Scientist: The target is a DUF4402 domain-containing protein from Pseudomonadota, possibly just one domain of it: MKNLIRVGAAGTAMVIAMGLSPAAMAAATANSNATVEILKPIQLENISGLDFGAIAVNTAGTIALSTDNVANCTGGIVCTGTTQISEFRVFNGTAGKTVTITMPNNLDLVSTAAVNPASPTAAEKVELSNFTTNAASRSVTVNGNTATVREVTLSNNAAAEANFKLGGTLNFDGSEAAGTYNGTFGVTVEYS

The starting binder is a nanobody: QVQLVQSGGGLVQAGGSLRLSCAASVRISDINNMGWYRQAPGKQRELVADITSRGITNYADSGKGRFTISRDNAKNTVYLQMNRLKPEDTAVYYCHATINIGLLIEAWGQGTQVTVSS

A model of the two together, with the target as the first chain:
Amino acid sequence: MKNLIRVGAAGTAMVIAMGLSPAAMAAATANSNATVEILKPIQLENISGLDFGAIAVNTAGTIALSTDNVANCTGGIVCTGTTQISEFRVFNGTAGKTVTITMPNNLDLVSTAAVNPASPTAAEKVELSNFTTNAASRSVTVNGNTATVREVTLSNNAAAEANFKLGGTLNFDGSEAAGTYNGTFGVTVEYS
Amino acid sequence: QVQLVQSGGGLVQAGGSLRLSCAASVRISDINNMGWYRQAPGKQRELVADITSRGITNYADSGKGRFTISRDNAKNTVYLQMNRLKPEDTAVYYCHATINIGLLIEAWGQGTQVTVSS
């Protein structure tokens, strides 16, 4: 006569043990996958600088140097001398990956004869602008604005490399003093 | 976001003048190029004039000698002075800007109608 006796358990523990399997209260398990791709750090070197050669400035004008090292001179500019396009090599990356190029901003080239090179006069500087490249481009949207991305694809081999070239335009107002003009510009690359 | 707000424009008799203004939401000294394009009905949008952050100007042949682009860094504004207007100058004029901060960012103004009556 023990139907009224709850021996060794409080309440429904006997019912769970007798009527419901402990498996009905078991934790639920689901699996997920974790994945990572590790890329080799890319390296960048400058192969050649941008050299517009020699010019005579009679009046305002421009020299545009294409990525094919073809000079186009306009206005009062007479262009001569040997030119050189700027070239860069991306290398030591992960084969077949795409790399995004950050192009330089406009800058001034400053005369080596400038009295104060940090604050050159108009006659002591010339604007370098309109950088171009033979790298591929595609359009994207950034914060509601259209943007252009410039890219190269690394070779599908151990070198994992790509070259790209930069051209640009010098803008002369006609007041520039004779002499040699220099400047430094930078390019940055990163995996896309 | 780079935003360009245009003002100016309207109806003018042939031979008259208008000045268009474009105010930028960022300092225009930080913008690589600013300028105007125009689009007449049924035609492609075409460059009219642009100016670099250093003040170098470029003009399309259609407005060369009649149009002047200028900038005022203190007012953060670029202007297009249009003189000796012709009926052929009738179009919607759009301010345009480019910024190179790794990507080449483009922004467009809302457009303003210029109508030149004969």

Where do they meet?

Colleague: At a patch of target strands and loops. Numbering runs sequentially along each chain, without an antibody scheme. The binder's CDR2 loop lies against target Asp108, Glu127 and Asn171. Its CDR3 loop pairs backbone to backbone with target Thr146 and Thr148, and also reaches target Met103 and Pro104. All structures and binding outcomes here come from computation, not experiment.

Scientist: What happens on swapping binder threonine 52 to alanine and serine 53 to asparagine?

Colleague: The pair is predicted to weaken binding. In CDR2, Thr52 hydrogen-bonds to target Glu127, while Ser53 only grazes target Asn106. Alanine cannot make that bond, but the new design has no reliable placement on the target, and neither swap can be blamed alone.

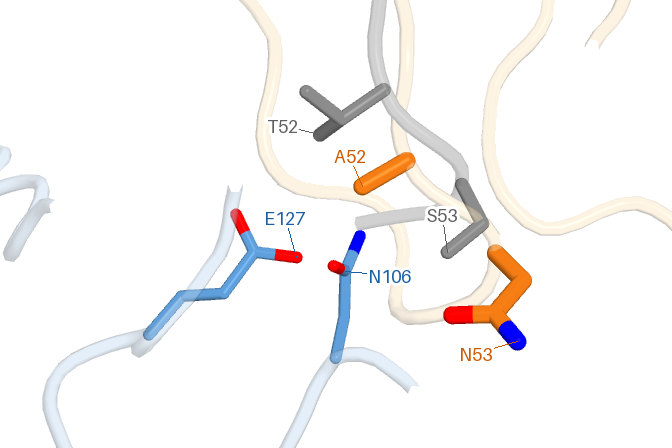
Threonine 52 to alanine and serine 53 to asparagine, with old side chains gray, new ones orange, and target Asn106 and Glu127 blue. In every panel, a dashed line is a polar contact in that particular model; the text goes by what most predictions agree on, which may be fewer bonds.

Scientist: And binder asparagine 100 to glycine, in CDR3?

Colleague: Predicted binding is reduced. Asn100 hydrogen-bonds to the backbone of target Met103 and Pro104. Glycine removes the side chain and may loosen the loop, though this complex is too uncertain to show new contacts.

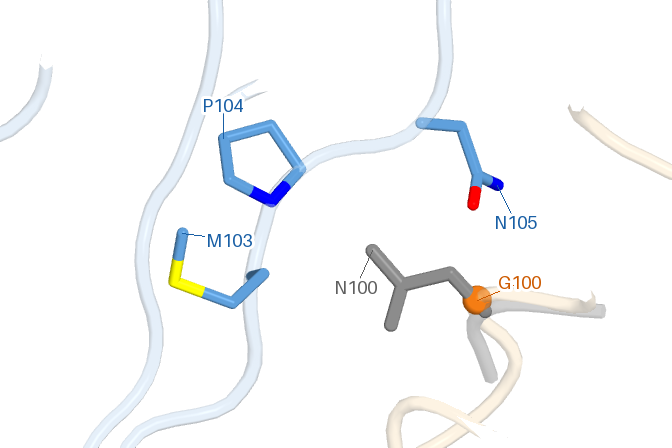
Asparagine 100 to glycine, beside target Met103, Pro104 and Asn105.

Scientist: What about binder leucine 103 to asparagine?

Colleague: That is predicted to impair binding, so the start remains the running best. Leu103, in CDR3, rests against target Ala147 and Val149. A polar amide probably suits those nonpolar side chains poorly, although no dependable bound arrangement emerges.

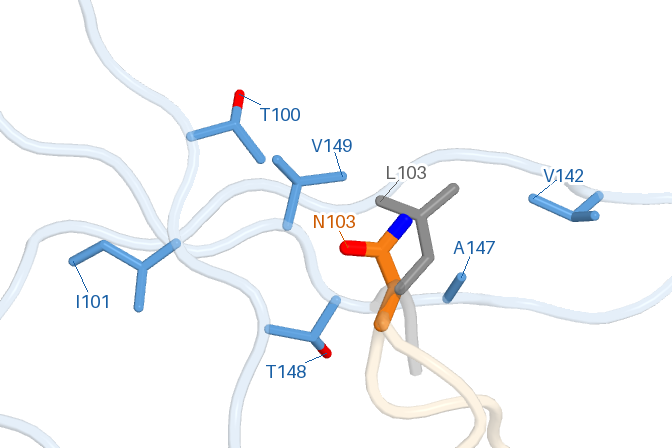
Leucine 103 to asparagine, near target Val142, Ala147 and Val149.

Scientist: How does binder isoleucine 56 to histidine fare?

Colleague: Predicted binding is improved, and this design becomes the running best. In CDR2, Ile56 leans on target Asn171. Histidine keeps that contact while also touching and hydrogen-bonding to target Glu127, so its polar ring seems to suit this polar surface. Elsewhere, binder Asn32 gains hydrogen bonds with target Asn105 and Asn106.

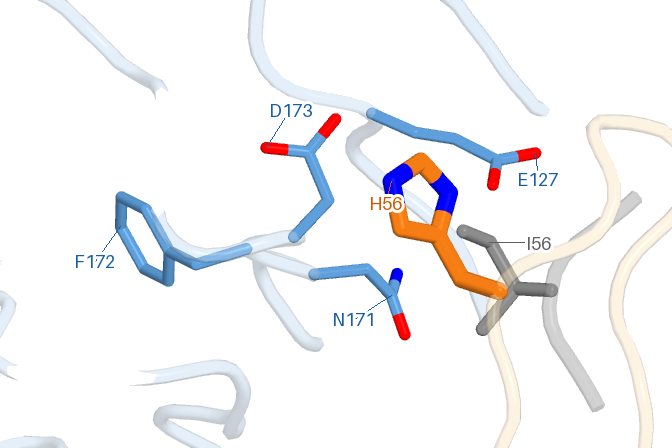
Isoleucine 56 to histidine, with target Glu127, Asn171, Phe172 and Asp173.

Scientist: On that design, what does binder asparagine 100 to aspartate do?

Colleague: Predicted binding is essentially unchanged, and the swap is not kept. Hydrogen bonds to target Met103, Pro104 and Asn105 give way to a salt bridge with target Arg150. Aspartate lacks the amide's hydrogen-bond donor, but the charge pairing may compensate.

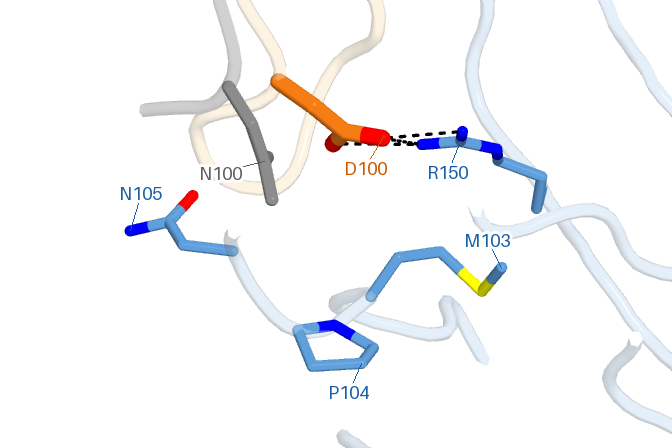
Asparagine 100 to aspartate, with target Met103, Pro104, Asn105 and Arg150.

Scientist: Suppose we swap binder isoleucine 31 to leucine and histidine 56 to threonine?

Colleague: Together they are predicted to weaken binding. Position 31, in CDR1, has no consistent target contact either way. Thr56 still hydrogen-bonds to target Glu127 and touches Asn171, but lacks the ring's packing against Glu127. Binder Ser53 and Arg54 also lose hydrogen bonds to target Asn106. The smaller side chain may support CDR2 less well, though Leu31 could contribute.

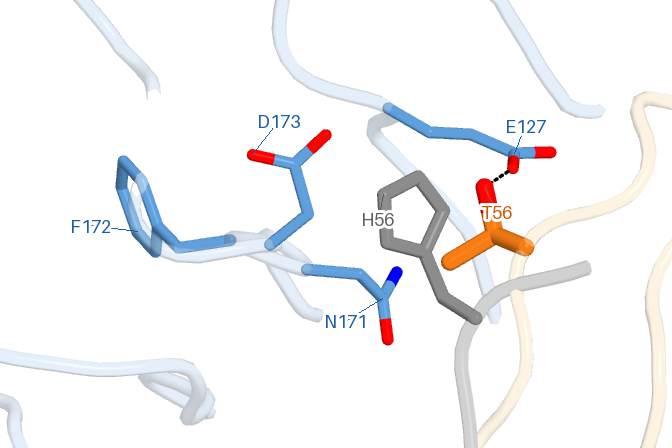
Histidine 56 to threonine, near target Glu127 and Asn171.

Scientist: What about binder threonine 52 to leucine?

Colleague: It is predicted to strengthen binding greatly, and Leu52 joins His56 in the running best. Leucine gives up threonine's hydrogen bond to target Glu127 but lies against both Glu127 and Asn171. Binder Ser53 gains a backbone hydrogen bond to that glutamate, while His56 loses its side-chain bond to it. Filling this space appears to outweigh the lost polar contacts.

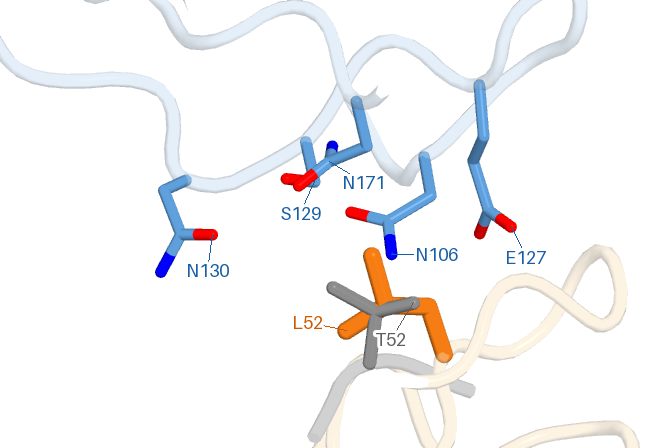
Threonine 52 to leucine, among target Asn106, Glu127, Ser129 and Asn171.

Scientist: And binder asparagine 32 to serine with alanine 107 to glycine?

Colleague: Predicted binding is reduced. Asn32, in CDR1, hydrogen-bonds to target Asn105 and Asn106, whereas serine retains only the bond from its own backbone to Asn106. Binder position 107, in CDR3, just brushes target Asn145 either way. Serine may be too short, or glycine too flexible; this design cannot separate them.

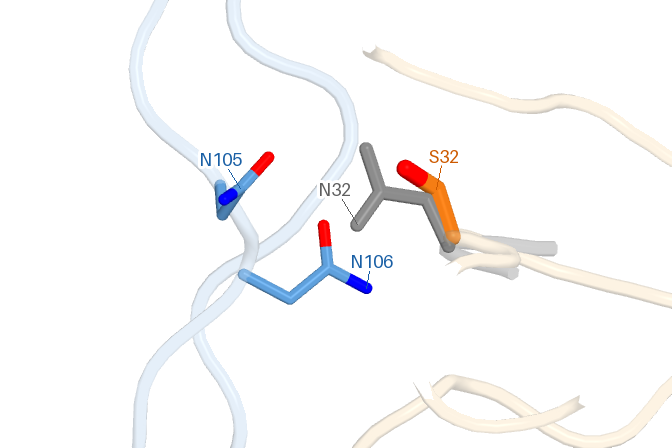
Asparagine 32 to serine, beside target Asn105 and Asn106.

Scientist: How about binder asparagine 100 to threonine?

Colleague: The swap is predicted to impair binding. The hydrogen bonds to target Met103, Pro104 and Asn105 disappear, leaving only faint contact. Short, branched threonine probably cannot reach those partners, and unlike aspartate it offers no compensating charge.

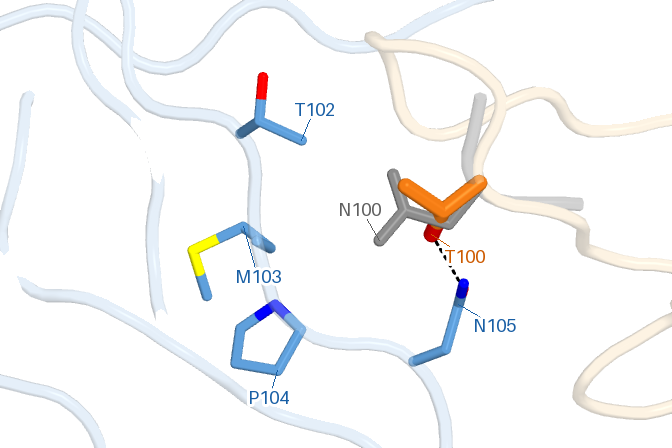
Asparagine 100 to threonine, along target Thr102 through Asn105.

Scientist: What comes of binder asparagine 33 to glutamine and arginine 54 to asparagine?

Colleague: Predicted binding is sharply reduced. In CDR2, Arg54 forms a salt bridge with target Asp108 and lies along Asn106, Leu107 and Glu127; Asn54 holds no lasting contact. Binder position 33, in CDR1, is marginal to the interface before and after. Disengagement at 54 is a plausible cause, but is not isolated.

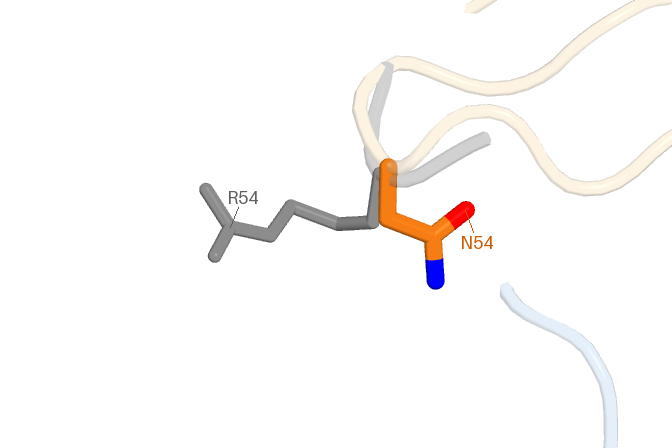
Arginine 54 to asparagine, with the old binder overlaid on the new pose and no target residue near enough to draw.

Scientist: And binder serine 53 to lysine with isoleucine 99 to leucine?

Colleague: This design is predicted to improve binding, and both swaps enter the running best. Lys53 keeps the backbone hydrogen bond to target Glu127 and lays its long side chain against target Asn105 and Asn106, while binder Asn100 lets go of Asn105. Position 99, in CDR3, stays without regular target contact. Lysine's added packing may help, but so might an indirect effect of Leu99.

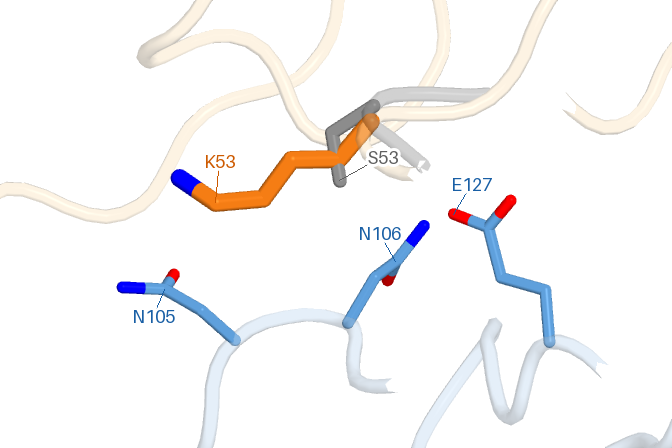
Serine 53 to lysine, with target Asn105, Asn106 and Glu127.

Scientist: What about binder arginine 54 to serine and asparagine 100 to glutamate?

Colleague: Predicted binding stays about level, so the running best stands. Ser54 replaces the salt bridge with hydrogen bonds to target Asp108 and Glu127. Glu100 trades a hydrogen bond to target Met103 for packing there and a backbone bond to Asn105. The salt bridge seems replaceable, although one swap could be masking the other's cost.

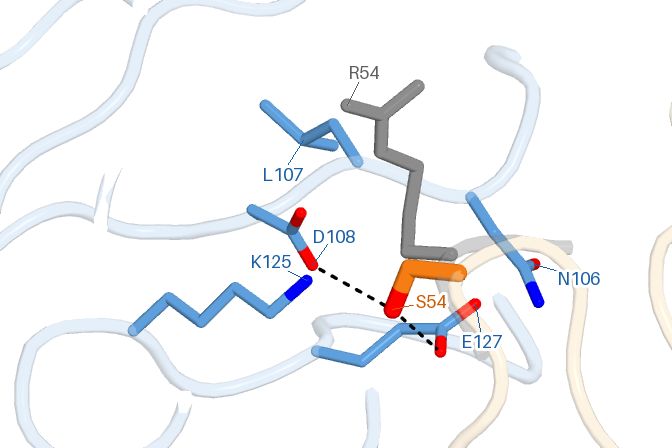
Arginine 54 to serine, near target Leu107, Asp108 and Glu127.

Scientist: How does binder glycine 102 to valine do?

Colleague: It is predicted to weaken binding. This CDR3 position keeps its backbone hydrogen bond to target Thr102. Binder Ile105 loses touch with target Ala147, but binder Asn100 and Leu104 gain contacts, so the contacts give no clear explanation. The loop may need glycine's small size or backbone freedom.

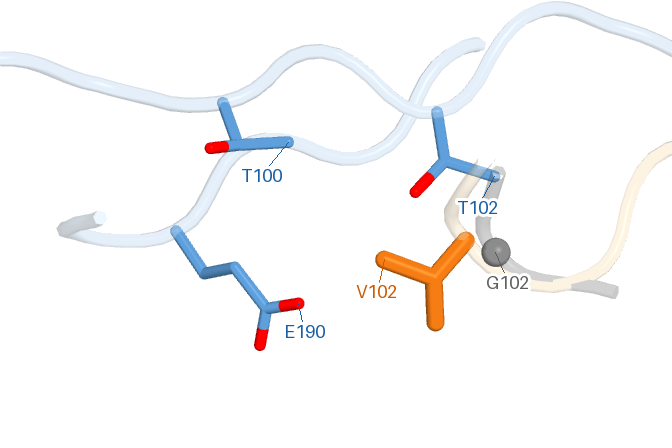
Glycine 102 to valine, with target Thr100, Thr102 and Glu190.

Scientist: And binder lysine 53 to arginine with leucine 103 to aspartate?

Colleague: The pair is predicted to impair binding severely. Arg53 keeps lysine's contacts. Asp103 still meets target Val149 but loses Ala147, and binder Gly102 loses its bond to target Thr102. A charge on this nonpolar patch is the likelier cause, given the earlier asparagine result, though arginine is not cleared.

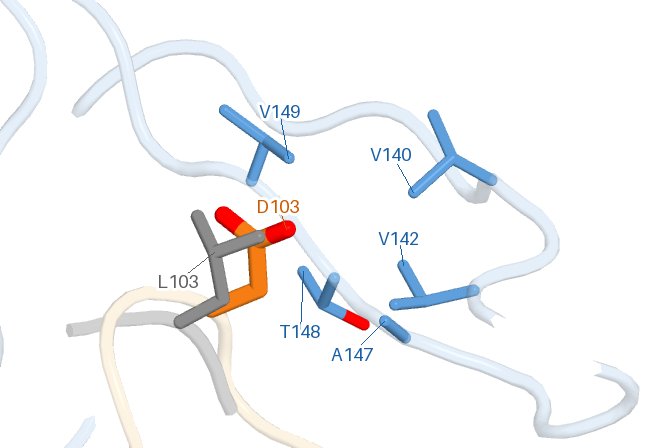
Leucine 103 to aspartate, among target Val140, Val142, Ala147 and Val149.

Scientist: What does binder isoleucine 101 to threonine do?

Colleague: Predicted binding is about the same, and Ile101 stays. Neither residue at this CDR3 position steadily engages the target, which may explain the tolerance.

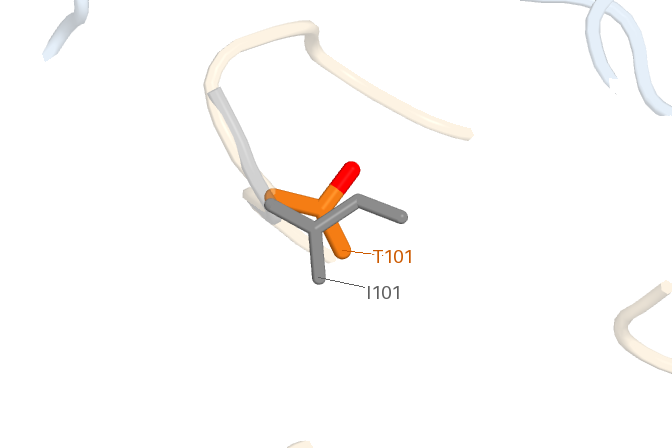
Isoleucine 101 to threonine, with no target residue close enough to show.

Scientist: Which design is best overall?

Colleague: The one carrying Leu52, Lys53, His56 and Leu99. Its interface is confidently modelled, and predicted binding is greatly improved over the start. Its sequence is: QVQLVQSGGGLVQAGGSLRLSCAASVRISDINNMGWYRQAPGKQRELVADILKRGHTNYADSGKGRFTISRDNAKNTVYLQMNRLKPEDTAVYYCHATLNIGLLIEAWGQGTQVTVSS

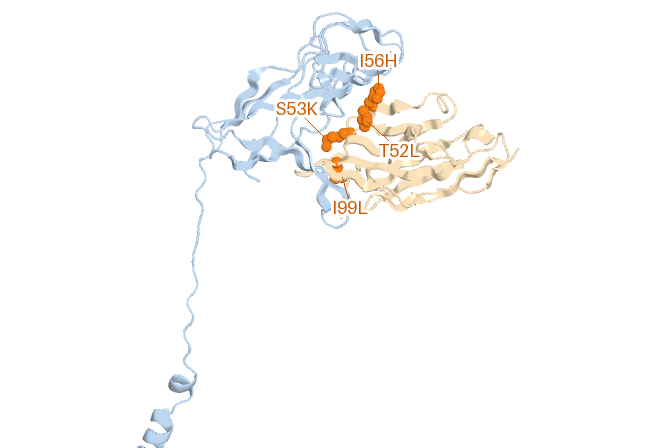
The whole final complex, with the target pale blue, the binder pale orange, and side chains that differ from the start as orange spheres.

Scientist: So what does this target want from a binder?

Colleague: The predictions favor a CDR2 that covers target Glu127 and Asn171, with leucine's bulk at binder position 52 and histidine's polar ring at 56. Lys53 and Leu99 are supported only as a pair. Binder position 54 seems to need contact with target Asp108 and Glu127, as arginine provides, or serine alongside Glu100. Binder Asn32 appears worth keeping against target Asn105 and Asn106.

In CDR3, the favored designs retain backbone pairing with target Thr146 and Thr148, glycine at binder position 102, and nonpolar leucine at 103 against target Ala147 and Val149. Binder position 100 suits a side chain that reaches a polar partner, such as asparagine or aspartate. The predictions argue against glycine or threonine at 100, valine at 102, and polar or charged replacements at 103.